# A minibinder at the strand edge of a DUF2187 domain

The exposed edge of a β-strand offers backbone hydrogen bonds to any strand that lines up beside it, but water can satisfy those groups too. A binder must also suit the surrounding side chains, which here mix nonpolar patches with charges of both signs.

The target is a DUF2187 domain-containing protein from Planococcaceae: MKSYRVEFCFDQGNTIVHEIKAVDKASVLSNIPTNGTFEFTNEKTGNIYRITVNLVKYILVSELEAE

The starting design is an 83-residue minibinder: SKKLSVLLRFLPSFFNSYFKGSGSGGSVEVEASVSDEEEMEEFMVELYERLREKLSEEAAREIVAEVREKMRKWLEELKEEEQ

Co-folded model of the target and the binder:
């Protein structure tokens, strides 16, 4: 399992950042619906986020790779 | 050395907000692994071309600029760690 940084990017530069452990980047995205609501808890703060997916412009999944 | 690996997914609802009428849905996904600014700019060109399939020039440039800034900051951090 690897840790991935996931940014939900909204209008006007607003973003929500979440860290997800997954086997690959595609697995992160496969668990996020293309419409409706996606919920998660930020493990560092305990805050619960409920994201209305149709307000999201794009999702950025990133990881640092060793060569 | 390390690379920054990214996957971007642009959602159909985002494209619908930029288009009037009959855009048929589908996300756009673009992936890259970059280790320097040259590779990052090559990715920006690819991203722009993919976005232009669905967005105006102005909208595509705006999104590319936003993504470029995010990746540039991370790439600079990667370079500093390798010194």
């Amino acid at each position: 399992m690897k840790s991935y940084r996931v940014e939900f990017c909204f209008d006007q530069g607003n973003t929500i950042v979440h860290e997800i452990k997954a086997v690959d980047k595609a697995s992160v995205l496969s668990n996020i619906p293309t419409n409706g609501t996606f919920e998660f808890t930020n493990e560092k703060t305990g805050n619960i986020y409920r994201i209305t997916v149709n307000l999201v412009k794009y999702i950025l999944v990133s990881e640092l790779e060793a060569e | 050395s390390k690379k920054l690996s990214v996957l971007l997914r642009f959602l159909p609802s985002f494209f619908n907000s930029y288009f009037k009428g009959s855009g048929s849905g589908g996300s756009v996904e673009v992936e890259a692994s970059v280790s320097d600014e040259e590779e990052m700019e090559e990715f920006m060109v690819e991203l722009y071309e993919r976005l232009r399939e669905k967005l105006s020039e102005e909208a595509a440039r705006e999104i590319v600029a936003e993504v470029r800034e995010k990746m540039r900051k991370w790439l600079e951090e990667l370079k500093e760690e390798e010194q």

The binder's first strand pairs with target residues Lys57 to Glu65, with its first and third helices alongside. Every structure here, and every gain, loss or tie in binding, is a computational estimate rather than a measurement. Each variant mutates the binder and is compared with the current lead, the best design up to that point.

## The third helix and the paired strand

For W74L, the predicted effect on binding is favorable. In the binder's third helix, Trp74 lies against target Arg5 and Ser62, whereas leucine keeps only the Arg5 contact. The contacts do not explain the gain, though a smaller side chain may fit more easily. This variant becomes the lead.

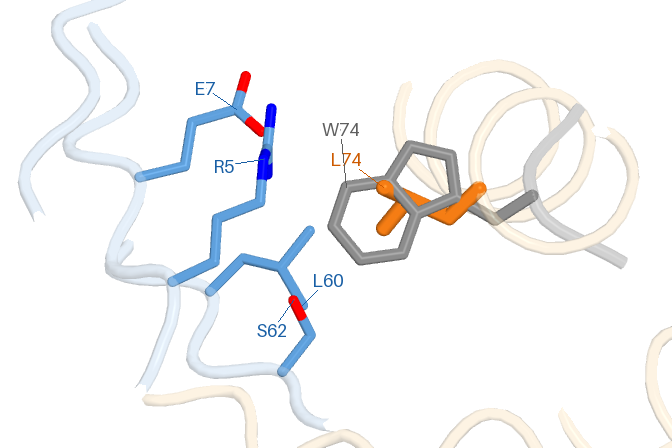
W74L beside target Arg5, Glu7, Leu60 and Ser62, with the old side chain gray, the new one orange and target residues blue. Here and below, any dashes link polar atoms that lie close in one sampled model; only those that persist from model to model count as bonds in the text.

The variant with R9L, F10D, S13Y and E66D is predicted to bind less strongly than the current lead. Binder Leu9 preserves the strand pairing, but Asp10 largely gives up phenylalanine's contact with target Tyr58, and Tyr13 leaves target Asn54 for Lys57. The binder's shorter Asp66 loses a salt bridge to Lys57 and a hydrogen bond to Tyr58. Any of these losses could contribute.

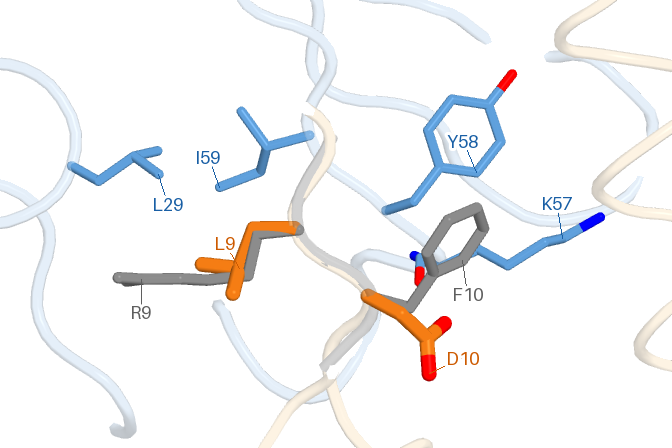
R9L and F10D with target Leu29, Lys57, Tyr58 and Ile59.

With L11V, computed affinity holds. In the loop after the binder's first strand, valine still touches target Val56 and keeps the backbone hydrogen bond to Lys57. A smaller branched hydrocarbon apparently suffices, but without a gain the lead keeps leucine.

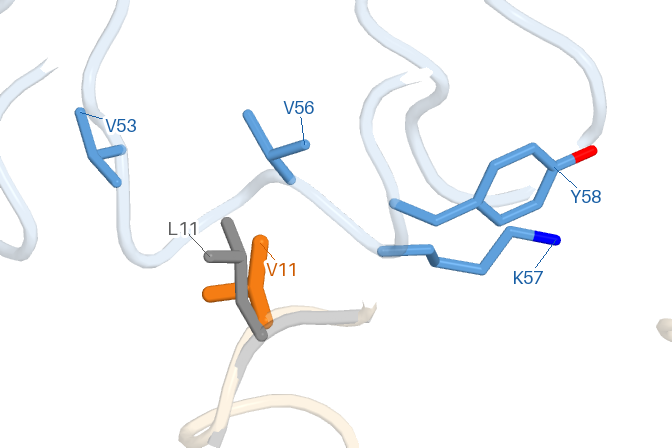
L11V with target Val53, Val56, Lys57 and Tyr58.

E29R and the current lead are equivalent in predicted binding. This position on the binder's second strand only grazes target Leu29 with either side chain, which probably explains why reversing its charge matters little. The mutation is not kept.

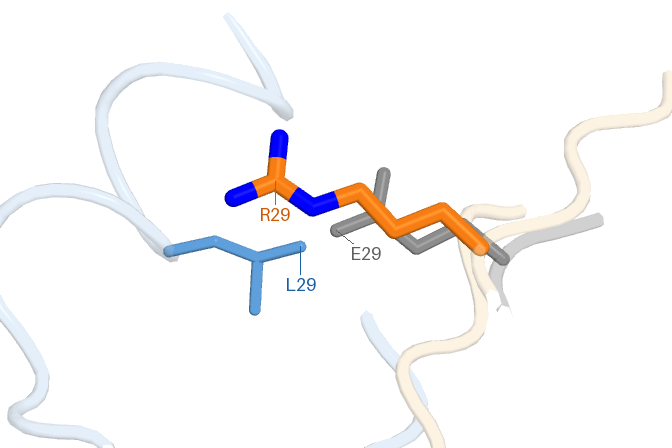
E29R near target Leu29.

A binder with L8K and E81R is modelled as a far weaker hit than the current lead. Binder Leu8, in the paired strand, rests against target Tyr58 and Leu60. Lysine makes no lasting contact, and binder Leu11 loses its backbone bond to target Lys57. Since binder position 81 stays peripheral, the likelier cause is a charge placed against a nonpolar patch.

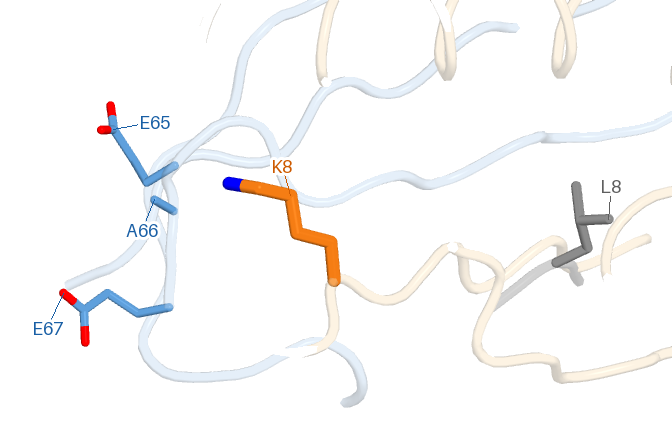
L8K, with the old binder overlaid on the new pose, and target Glu65, Ala66 and Glu67.

Once S5G and K70Y are introduced, the predicted interaction weakens. Binder Gly5 retains backbone pairing with target Glu63 but lacks serine's hydrogen bonds to Lys25 and Glu65. In the binder's third helix, Tyr70 gives up lysine's salt bridge to target Glu7 and its contacts with Cys9, Tyr58 and Leu60. This variant cannot separate the two effects.

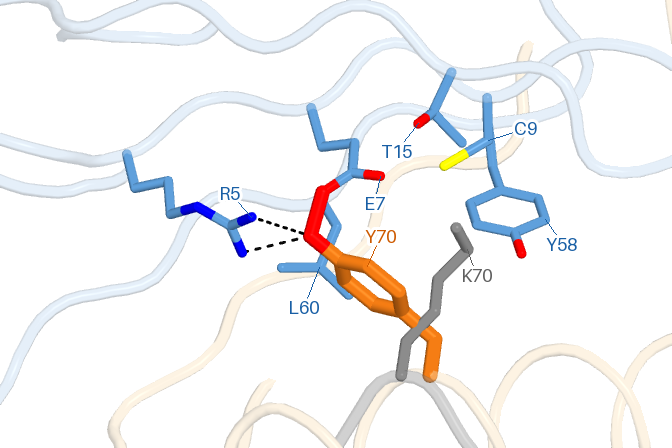
K70Y with target Arg5, Glu7, Cys9, Tyr58 and Leu60.

## Side chains along and around the paired strand

For K2R with R9Y, the predicted effect is favorable. Near the binder's N-terminus, Arg2 settles against target Ala66, which lysine only brushed. Binder Tyr9 keeps arginine's contact with target Leu29 and its backbone pairing with Ile59, while binder Leu11 gains contact with target Tyr58. The extra packing may help, though neither mutation can be credited alone. Both enter the lead.

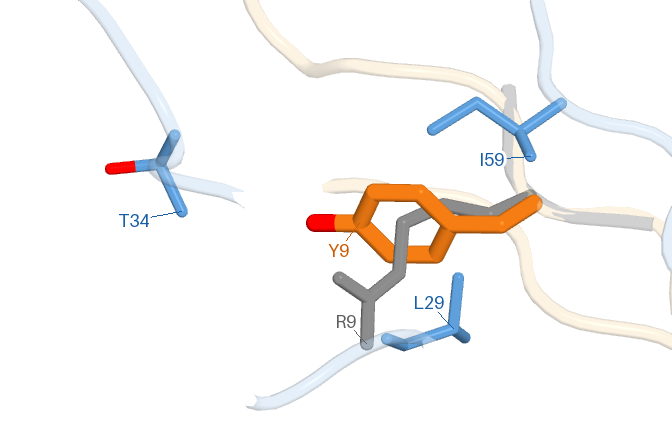
R9Y with target Leu29, Thr34 and Ile59.

The variant with L8A, S13A, E31L and E66M is expected to bind far less strongly than the current lead. No dependable bound structure emerges, so only the old contacts can guide us. Binder Leu8 covered target Tyr58 and Leu60, and binder Ser13 touched Asn54. The binder's Glu31 and Glu66 formed salt bridges with target Lys25 and Lys57, respectively, which neutral replacements cannot do.

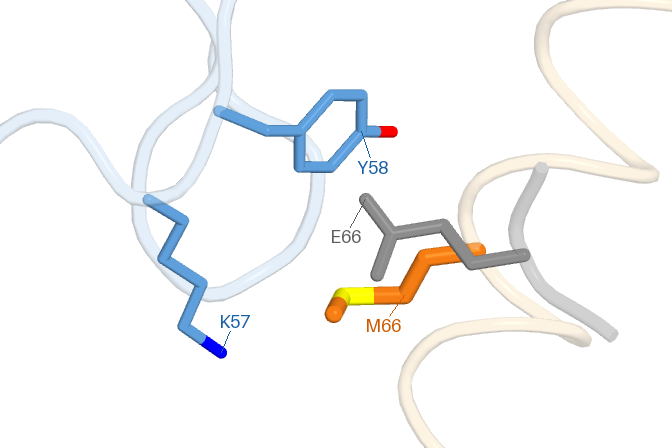
E66M with target Lys57 and Tyr58.

As a result of L7M, S13T, K70P and L74W, computed affinity falls sharply. In the binder's paired strand, Met7 loses leucine's contact with target Leu29, while Thr13 in the first helix slips away from target Asn54. Binder Pro70 forfeits the bridge to target Glu7 and, lacking a backbone NH, may distort its helix. Binder Trp74 touches more of the target than leucine did, yet the combination is still poorer.

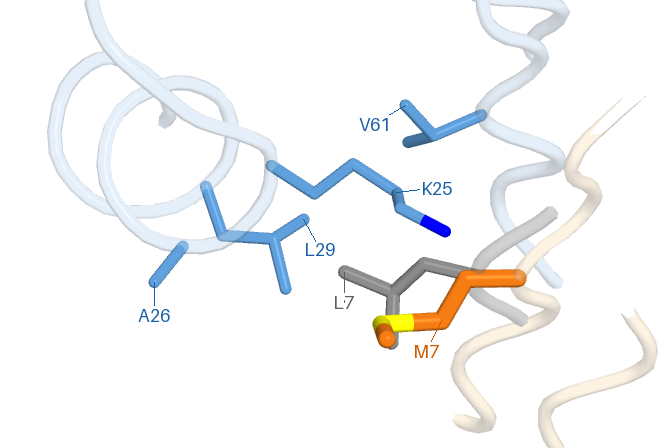
L7M with target Lys25, Ala26, Leu29 and Val61.

Set against the current lead, V6R with K70Y is far weaker in predicted binding. The complex cannot be modelled reliably. Binder Val6 sat against target Leu60 and Ser62, where a long, charged arginine may be hard to accommodate. Replacing binder Lys70 also removes the charge partner of target Glu7.

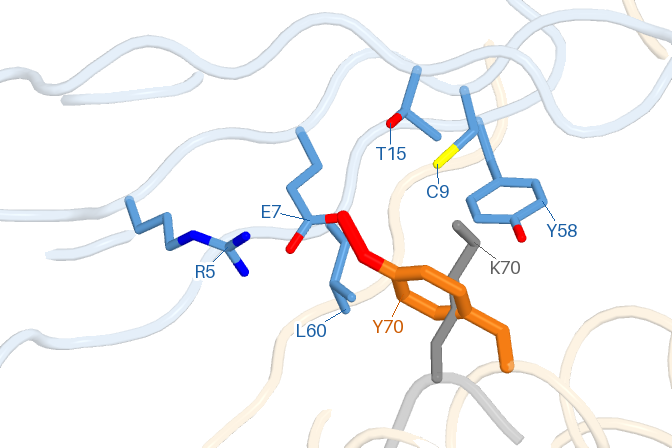
K70Y with target Arg5, Glu7, Cys9, Tyr58 and Leu60.

## The first helix and its neighbors

A binder with Y9R, F15L, S17R and S22G is a stronger predicted hit than the current lead. The restored binder Arg9 hydrogen-bonds to the backbone of target Leu29, and Arg17 in the first helix forms a salt bridge with target Asp11, where serine had no lasting contact. Binder positions 15 and 22 remain uninvolved with the target. The added polar contacts are plausible contributors, and all four mutations carry forward.

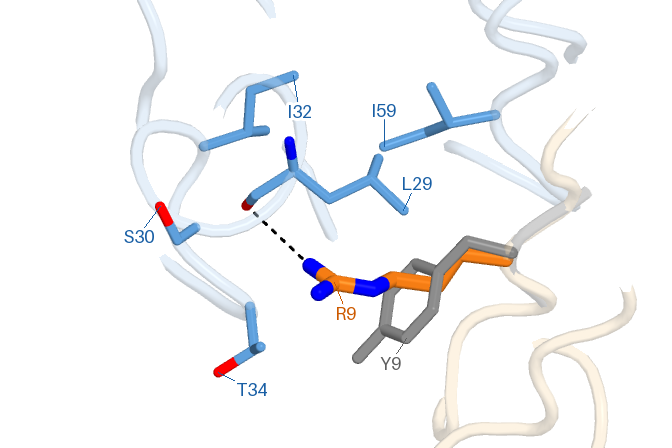
Y9R with target Leu29, Ser30, Ile32, Thr34 and Ile59.

Once F10H, F14Q, S33N and L78S are introduced, the modelled interaction weakens. Binder His10 scarcely reaches target Tyr58, and Gln14 exchanges phenylalanine's contact with target Lys57 for contacts with Asn54 and Leu55. Binder Asn33 loses a hydrogen bond to target Glu65, while Ser78 still touches target Leu64. Losing both phenylalanines may matter, but the blame cannot be apportioned.

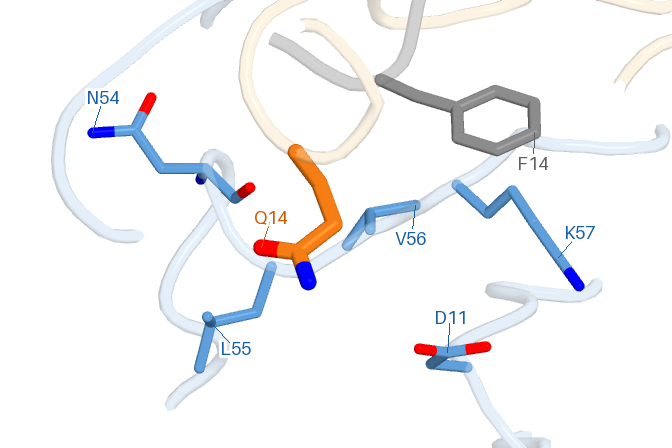
F14Q with target Asp11, Asn54, Leu55, Val56 and Lys57.

For R17E, the predicted effect is unfavorable. The binder's salt bridge to target Asp11 disappears, and glutamate finds no other partner. This single mutation suggests that a positive charge suits the position better than a negative one, as one would expect beside an aspartate.

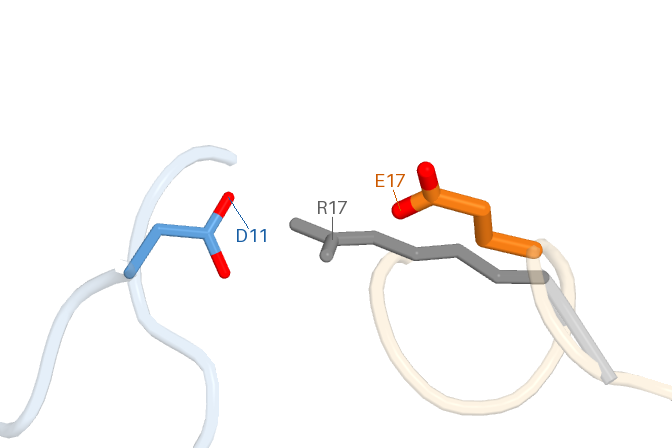
R17E near target Asp11.

The variant with S35A and K70Y seems, in the models, to bind about as strongly as the current lead, which stays in place. Binder loop position 35 makes no stable target contact either way. Binder Tyr70 replaces the salt bridge with hydrogen bonds to target Arg5 and Glu7 and still touches Leu60. Tyrosine can thus be tolerated, which points toward S5G and V6R in the earlier pairs, although those were built on different leads.

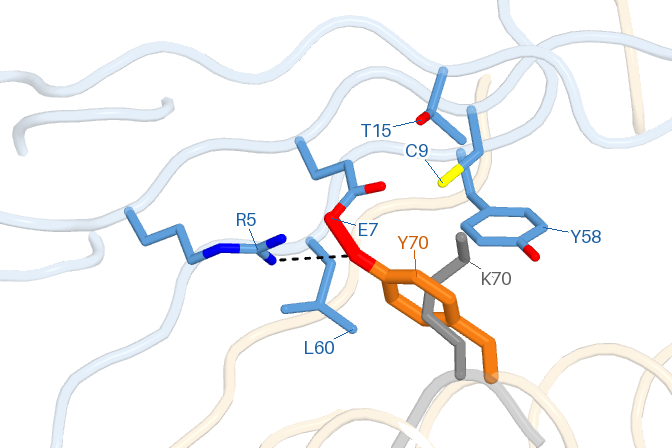
K70Y with target Arg5, Glu7, Cys9, Tyr58 and Leu60.

## The surface around target Lys57

As a result of F14M, predicted affinity decreases. In the binder's first helix, methionine touches target Lys57 just as phenylalanine does, but binder Leu11 loses contact with target Val53 and Tyr58. The rigid ring may help hold the neighboring loop in place.

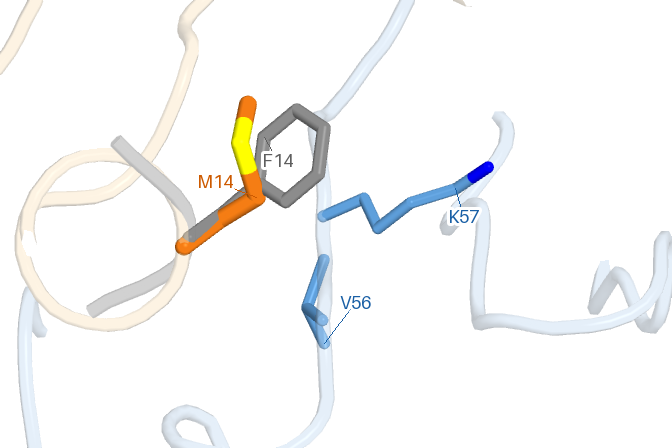
F14M with target Val56 and Lys57.

Compared with the current lead, L11G with L78F is weaker in computed binding. Binder Leu11 nestles among target Thr34, Val53, Val56, Tyr58 and Ile59, and glycine loses these contacts along with the backbone bond to Lys57. Binder Phe78 still meets target Leu64. The vacated pocket is the likelier cause, consistent with valine being tolerated there earlier.

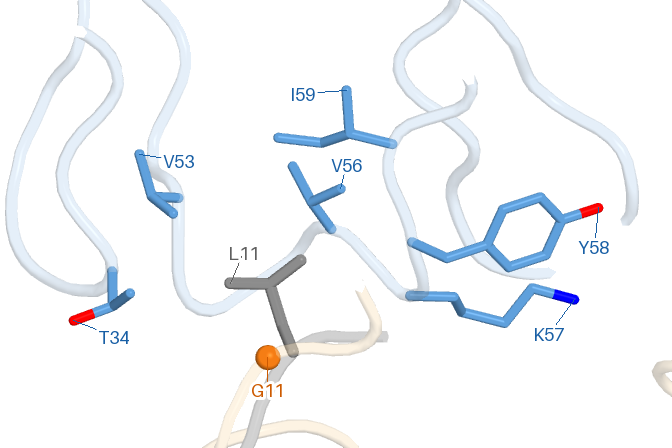
L11G with target Thr34, Val53, Val56, Lys57, Tyr58 and Ile59.

A binder with F14N and E66A is predicted to be a far weaker hit than the current lead. Binder Asn14 still touches target Lys57 and adds a hydrogen bond to the Val56 backbone. Binder Ala66, however, loses both the bridge to Lys57 and the hydrogen bond to target Tyr58, and binder Leu11 loses its backbone pairing. Disturbing both side chains near Lys57 may loosen this end of the interface.

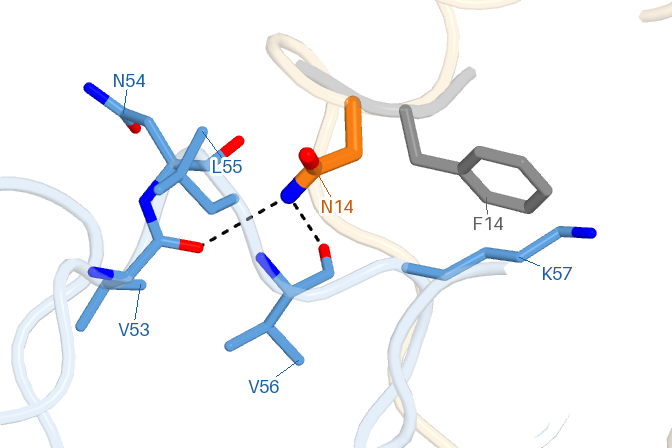
F14N with target Val53, Asn54, Leu55, Val56 and Lys57.

## What this target asks of a binder

The best design carries K2R, F15L, S17R, S22G and W74L, with position 9 back at arginine. It is predicted to bind far better than the start, with a confidently modelled interface.

Its sequence is: SRKLSVLLRFLPSFLNRYFKGGGSGGSVEVEASVSDEEEMEEFMVELYERLREKLSEEAAREIVAEVREKMRKLLEELKEEEQ

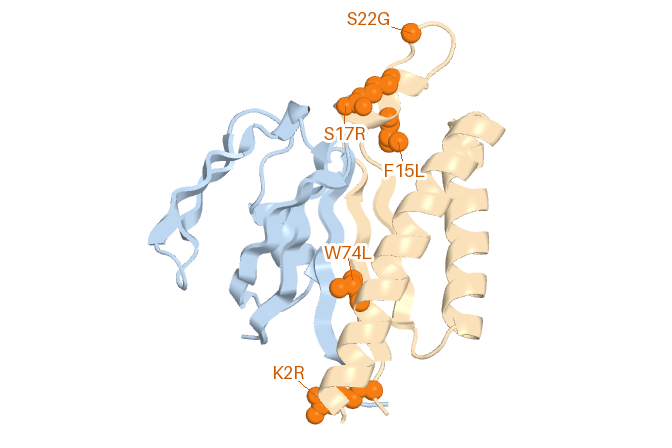
The final complex, with the target pale blue, the binder pale orange and side chains that differ from the start as orange spheres.

The predictions favor a strand paired with target Lys57 to Glu65 through binder positions 3, 5, 7, 9 and 11. They favor nonpolar side chains along it: binder Val6 and Leu8 over target Leu60, Phe10 against target Tyr58, Leu7 against target Leu29, and leucine or valine at 11 near target Val56. Among the helical positions, single mutations support binder Phe14 over methionine, Leu74 over tryptophan and Arg17 over glutamate.

Around this core, the favored designs match the target's charges, with binder Arg17 facing Asp11, Glu31 facing Lys25 and Glu66 facing Lys57, while binder Ser5 hydrogen-bonds to Lys25 and Glu65. Binder position 70 can meet target Glu7 with lysine or tyrosine.

Avoid an acid at binder position 17. On less direct evidence, since these mutations came in combinations, the predictions also discourage charges at 6 and 8, glycine at 5 or 11, polar replacements for Phe10 and Phe14, proline at 70 and the loss of Glu66.